# Fitting a Minibinder to Bacteriophage Gp15

How does a small protein cover a surface where oily patches sit among charged side chains? That is the problem posed by the bacteriophage Gp15 protein from Eubacteriales: burying hydrocarbon is favorable, but taking water away from a charge is costly.

The target sequence: MIGILPTGLDIGGISYPIETDYRNILVFLAACNDPDFTAAEKLEILMKRLYRDGFYEIPQEHMEEAILRAKWFVDCGQEDDDKKPARKVMDWEQDEPILFPAINKVAGMETRAVPYIHWWTFSGYFMEIEEGTFSTVLGIRQKKAKGKKLEKWEQEFYRNNKKLCDVKRRYTEEEQAEIEYWNKLLG

The starting minibinder, 63 residues long: MKKKSKQERLKDLMKGYEAGKLTPKISKALEEFLEEFPDDKDEVENFLERIRIGGILFNRKFK

Co-folded model of the target and the binder:
Amino acid sequence: MIGILPTGLDIGGISYPIETDYRNILVFLAACNDPDFTAAEKLEILMKRLYRDGFYEIPQEHMEEAILRAKWFVDCGQEDDDKKPARKVMDWEQDEPILFPAINKVAGMETRAVPYIHWWTFSGYFMEIEEGTFSTVLGIRQKKAKGKKLEKWEQEFYRNNKKLCDVKRRYTEEEQAEIEYWNKLLG
Amino acid sequence: MKKKSKQERLKDLMKGYEAGKLTPKISKALEEFLEEFPDDKDEVENFLERIRIGGILFNRKFK
């Protein structure tokens, strides 16, 4: 319905309330950054946080629909074509210090200080982000992911801000242990 | 020096959720569901990967 943000999802003809605050979704996004979590674990985090106590009321025969409706909500009701960049281009945890100033400029407020912002509203702020540090960093990452050349001013920015621009690699516990073993052996 | 364990990271992520924790029985059941239904598994895994690389909002902003 025009002008109404979803606060529930219809599953098997029953409307289930959902937790729509953007911070709830950011928790799920953070879980997806963790290389030690399985798909099932990430999914459980999403389903429990989104549906809360209502998750336990969803009949098993409706679980597939519940998962797809949760995906629809996270995707802001859009059918994306699911194209993926060749490599990671954004990390919501790493990028927080440059993301929130940009979001707050669009929103006209400190979005972390208010008790509630619907995920779709927060996503809209993100879409309206204009020129600034965050947009520059993402633009550089996108060009590098596509193998495109940086303009002269982008090269200078990258040289001066390499830590901001380079996405941190996240290692599994197994990978981290292997790195530490080899560092100890070679050092 | 101290990297948080997987369980400590889960606890942090579930902070503020009243039921609190992943339930191993439910996690296993979801894992088995995904293995039994390959099309759903593919869709879920593509969705999760798109999120990990930043594709949900990033692709729409920088298409």
């Amino acid at each position: 319905m025009i002008g109404i943000l979803p606060t529930g999802l219809d599953i098997g003809g029953i409307s289930y309330p959902i937790e729509t605050d953007y911070r709830n979704i950011l928790v799920f996004l953070a879980a997806c950054n963790d290389p030690d979590f399985t798909a099932a674990e990430k999914l459980e985090i999403l389903m429990k946080r989104l549906y809360r106590d209502g998750f336990y009321e969803i009949p098993q025969e409706h679980m597939e629909e519940a998962i797809l409706r949760a995906k629809w909500f996270v995707d802001c009701g859009q059918e994306d074509d699911d194209k993926k960049p060749a490599r990671k281009v954004m990390d919501w945890e790493q990028d927080e210090p440059i993301l929130f100033p940009a979001i707050n400029k669009v929103a006209g407020m400190e979005t972390r200080a208010v008790p509630y912002i619907h995920w779709w509203t927060f996503s809209g702020y993100f879409m309206e982000i204009e020129e600034g540090t965050f947009s520059t960093v993402l633009g550089i990452r996108q060009k590098k992911a596509k193998g495109k050349k940086l303009e002269k001013w982008e090269q200078e920015f990258y040289r001066n801000n390499k830590k901001l621009c380079d996405v941190k690699r996240r290692y599994t516990e197994e990978e981290q242990a292997e790195i530490e073993y080899w560092n100890k052996l070679l050092g | 020096m101290k990297k948080k364990s997987k369980q400590e990271r889960l606890k942090d992520l579930m902070k503020g959720y009243e039921a609190g924790k992943l339930t191993p029985k439910i996690s296993k059941a979801l894992e088995e569901f995904l293995e039994e239904f390959p099309d759903d598994k593919d869709e879920v895994e593509n969705f999760l990967e798109r999120i990990r690389i930043g594709g949900i909002l990033f692709n729409r902003k920088f298409k």

Every structure and outcome here is a model's prediction rather than an experimental result. Each candidate is compared with the template, meaning the best design so far, and its swaps carry forward only if it ranks higher.

## The first loop and the third helix

Is predicted binding gained or reduced by swapping binder glycine 16 to glutamine? Neither; it is essentially unchanged. In this loop position, neither residue makes lasting contact with the target.

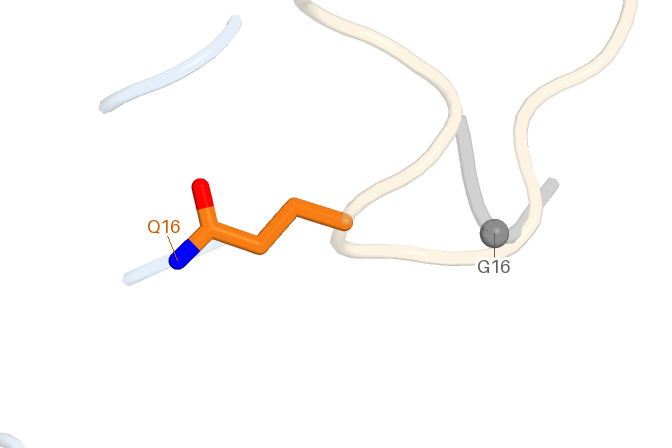
Glycine 16 (gray) to glutamine (orange), with the old binder overlaid on the new pose and no target residue (blue elsewhere) near enough to draw. These views use one predicted model apiece and draw its polar contacts as dashes; the text goes by what most predictions agree on, which may be fewer bonds.

True or false: aspartate 40 to leucine strengthens predicted binding. True, and this becomes the template. On the third helix, aspartate holds its negative charge near the target's Glu64. Leucine still touches Glu64 and also reaches target Ile67 and Leu68, so it probably both relieves repulsion and buries more nonpolar surface.

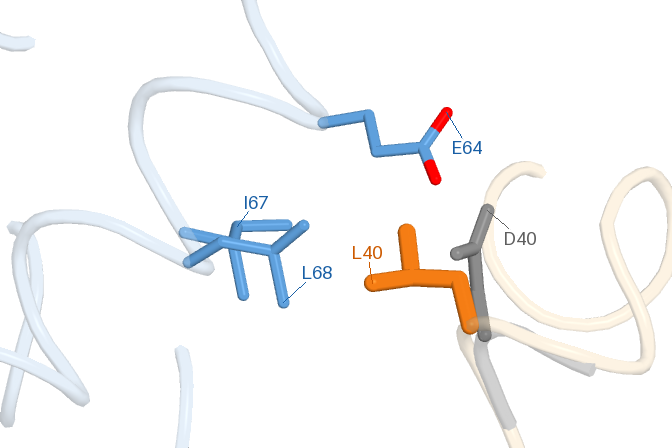
Aspartate 40 to leucine, beside target Glu64, Ile67 and Leu68.

How should a candidate combining glutamate 45 to aspartate with isoleucine 51 to methionine rank? Level with the template in predicted binding. Both swaps lie on the third helix, where either acid merely grazes target Ala39, and methionine covers target Phe28, Leu29 and Cys32 as isoleucine does.

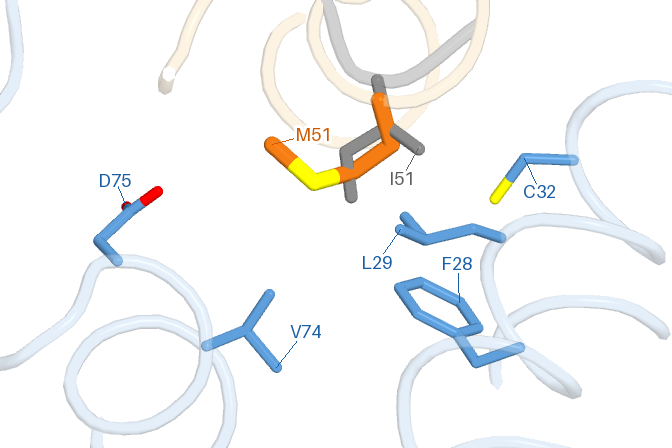
Isoleucine 51 to methionine, with target Phe28, Leu29 and Cys32.

Do we gain or lose binding with leucine 22 to isoleucine? Neither, the model predicts. This loop residue keeps target Glu44 and Ile45 while letting go of Phe37 and Glu41, so partial coverage of the patch appears sufficient.

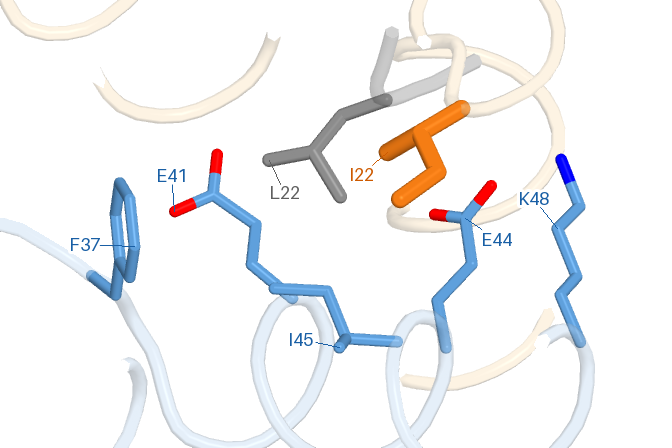
Leucine 22 to isoleucine, near target Phe37, Glu41, Glu44 and Ile45.

## The fourth helix

True or false: lysine 61 to arginine tightens binding. False; computed binding hardly moves. Both side chains lie against target Phe126 and Met127 and donate hydrogen bonds to the backbone of Met127 and Ile129.

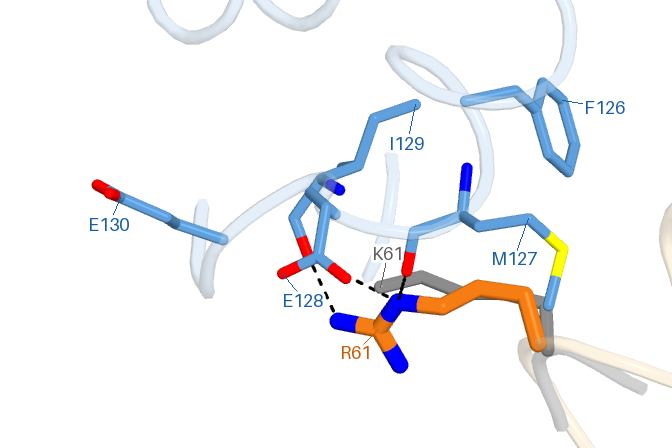
Lysine 61 to arginine, alongside target Phe126, Met127 and Ile129.

Where does arginine 60 to valine rank? Level with the template, by prediction. Valine gives up the hydrogen bond and packing with target Gln78 but still meets Met127, suggesting that the link to Gln78 is dispensable.

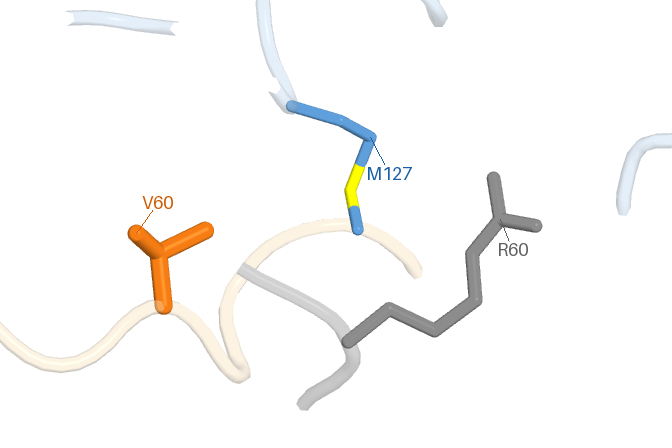
Arginine 60 to valine near target Met127, with the old binder overlaid on the new pose.

## The first two helices and the loop between

Is binding gained or reduced with methionine 14 to glutamate plus threonine 23 to aspartate? Gained, in the prediction, and both swaps enter the template. On the first helix, methionine simply rests against target Arg49, whereas glutamate adds a salt bridge. In the loop, Asp23 keeps the backbone hydrogen bond to target Glu44 but loses threonine's bond to Lys48. The new charge pair is a plausible cause, though neither swap is tested alone.

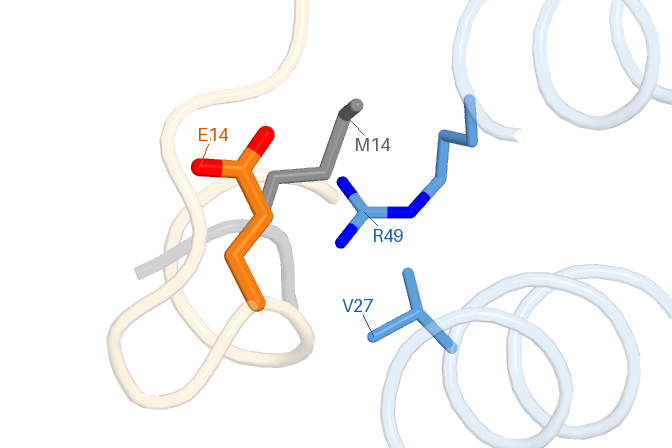
Methionine 14 to glutamate, with target Val27 and Arg49.

True or false: isoleucine 26 to threonine with serine 27 to alanine strengthens binding. False; predicted binding is about the same. On the second helix, threonine retains target Glu44, Lys48 and Phe55 but loses Tyr56, while alanine gives up serine's hydrogen bonding to Glu44. A new salt bridge between binder Glu18 and target Arg52 may compensate.

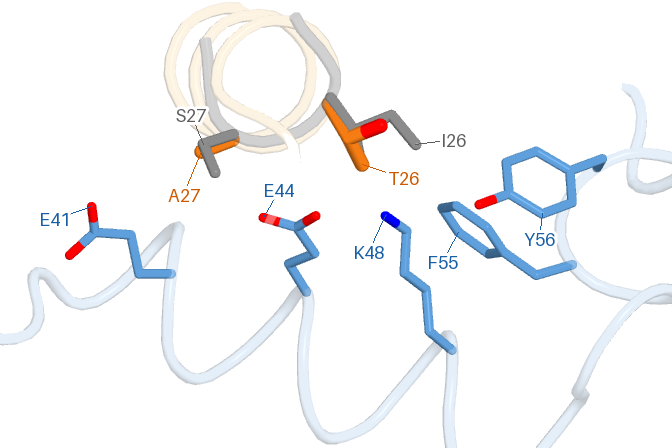
Isoleucine 26 to threonine and serine 27 to alanine, near target Glu44, Lys48, Phe55 and Tyr56.

## The third and fourth helices

How should phenylalanine 47 to tryptophan rank? The model puts it level with the template. Both rings sit against target Phe28, Lys71 and Val74, and tryptophan adds Leu46 and a hydrogen bond to Asp75. Nearby, binder Glu43 loses its packing with target Leu68 and Lys71, perhaps offsetting these additions.

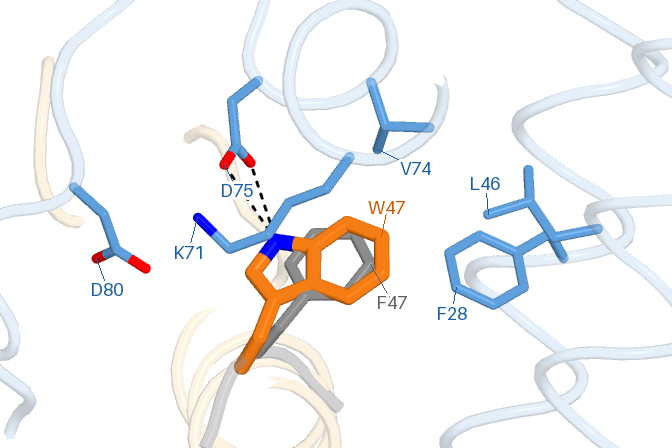
Phenylalanine 47 to tryptophan, among target Phe28, Leu46, Lys71, Val74 and Asp75.

Does valine 44 to alanine raise or lower predicted binding? Neither. This third-helix valine only brushes target Ile67, and alanine only brushes Leu43, so there seems little to lose.

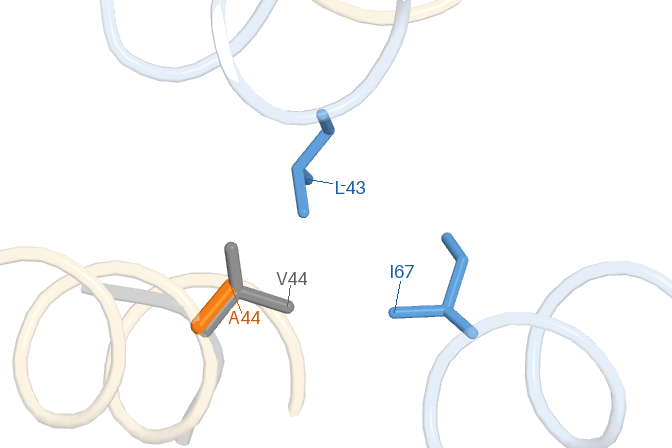
Valine 44 to alanine, with target Leu43 and Ile67.

True or false: lysine 61 to leucine improves binding. False; modelled binding holds steady. Leucine stays against target Phe126 and Met127, but its side chain cannot hydrogen-bond to the target backbone. Since lysine, arginine and leucine rank alike, neither those bonds nor the charge appears essential.

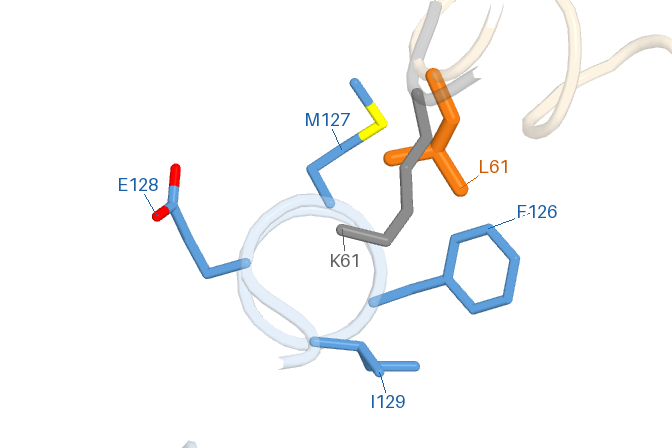
Lysine 61 to leucine, beside target Phe126, Met127 and Ile129.

## The loops and the central helices

Where should we place lysine 15 to glutamine? Alongside the template in predicted binding. This loop position loses its salt bridge to target Glu96 and finds no stable replacement. Water may compete well enough to make that pair worth little.

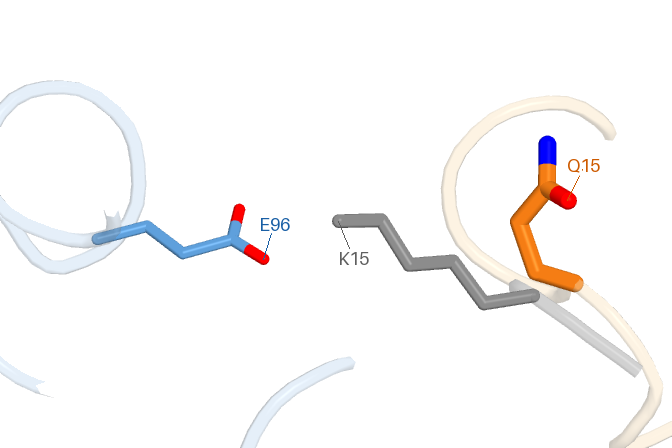
Lysine 15 to glutamine, near target Glu96.

Is binding gained or reduced with phenylalanine 33 to tyrosine plus isoleucine 53 to tyrosine? Neither, as computed. On the second helix, Tyr33 keeps target Met63 but trades packing against Glu64 and Ile67 for a hydrogen bond to the Glu64 backbone. On the third, Tyr53 spreads onto target Ala86 and Arg87 while preserving the backbone pairing with Val89. The effects may be small, or may cancel.

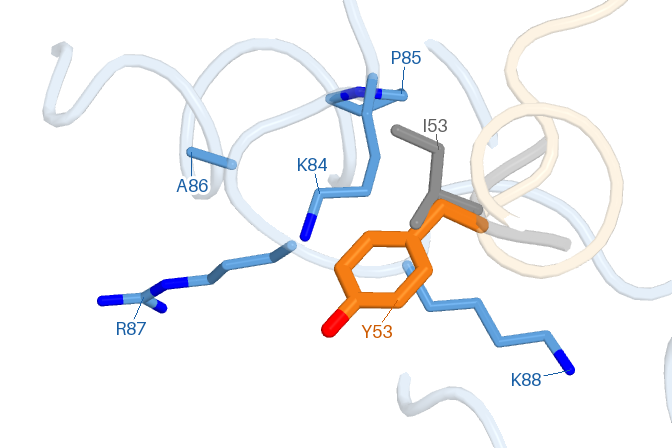
Isoleucine 53 to tyrosine, along target Lys84 through Lys88.

True or false: lysine 21 to proline strengthens binding. True; predicted binding improves, and proline joins the template. Either residue hydrogen-bonds through its backbone to target Lys48, so the direct contacts do not explain the gain. Proline may stiffen the loop, or removing a positive charge near target Lys48 may help.

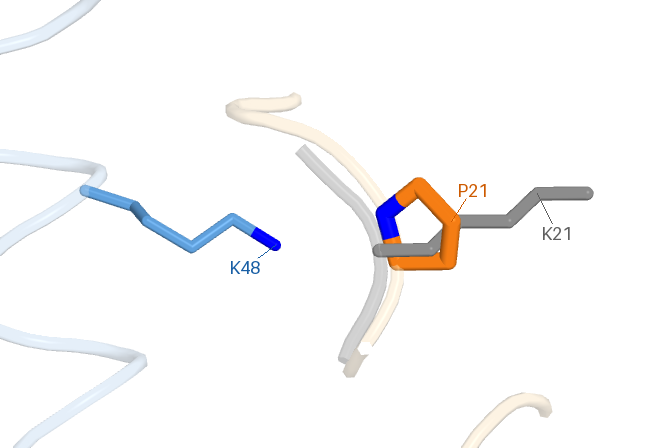
Lysine 21 to proline, beside target Lys48.

How should leucine 22 to asparagine with isoleucine 26 to asparagine rank? Below the template in predicted binding. Both asparagines touch and hydrogen-bond to target Glu44, but position 22 abandons target Phe37, Glu41 and Ile45, and position 26 abandons Phe55 and Tyr56. Milder swaps at these positions keep some nonpolar coverage and are tolerated, so losing it at both is the likely cost. Neither swap can be blamed alone.

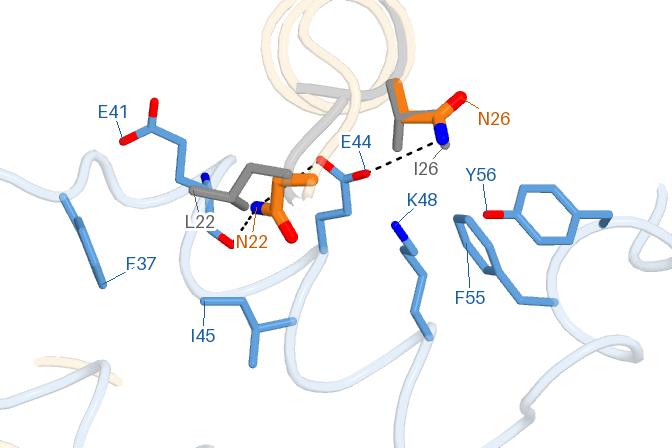
Leucine 22 and isoleucine 26 to asparagine, with target Phe37, Glu44, Ile45, Phe55 and Tyr56.

Do we gain or lose predicted binding with lysine 63 to arginine? Neither. At the binder's tail, lysine skims target Lys83 and arginine skims Gln142, with little engagement either way.

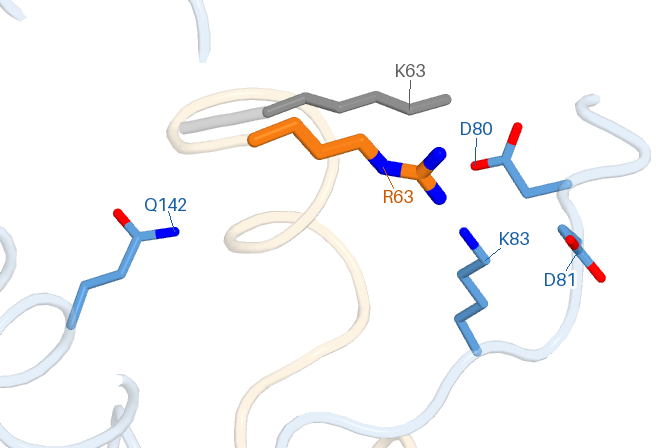
Lysine 63 to arginine, near target Asp80, Asp81, Lys83 and Gln142.

## The whole interface

The best design carries methionine 14 to glutamate, lysine 21 to proline, threonine 23 to aspartate and aspartate 40 to leucine. Its predicted binding ranks far above that of the start, and its interface is modelled with confidence.

Its sequence: MKKKSKQERLKDLEKGYEAGPLDPKISKALEEFLEEFPDLKDEVENFLERIRIGGILFNRKFK

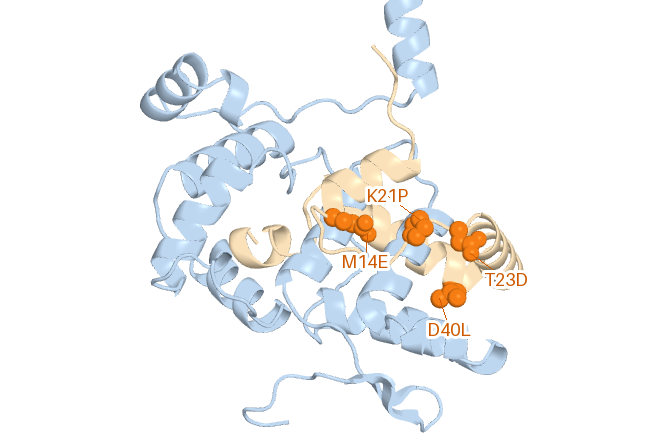
The final complex, with the target pale blue, the binder pale orange and the side chains that differ from the start as orange spheres.

So what does Gp15 want? The predictions favor nonpolar leucine at binder position 40, facing target Ile67 and Leu68, and proline at loop position 21. They also favor acids at 14 and 23 as a pair, with Glu14 meeting target Arg49.

In the modelled interface, binder Leu22 and Ile26 cover the hydrophobic surface around target Ile45 and Phe55, while binder Phe47 and Ile51 gather around target Phe28. Tryptophan at 47 or methionine at 51 serves about as well. Binder Leu57 and Phe58 supply further hydrophobic contact, though no candidate tests them. Positions 15, 60 and 61 can each do without a positive charge.

The predictions argue against placing an acid beside target Glu64, and against trading the nonpolar contacts of both 22 and 26 for hydrogen bonds.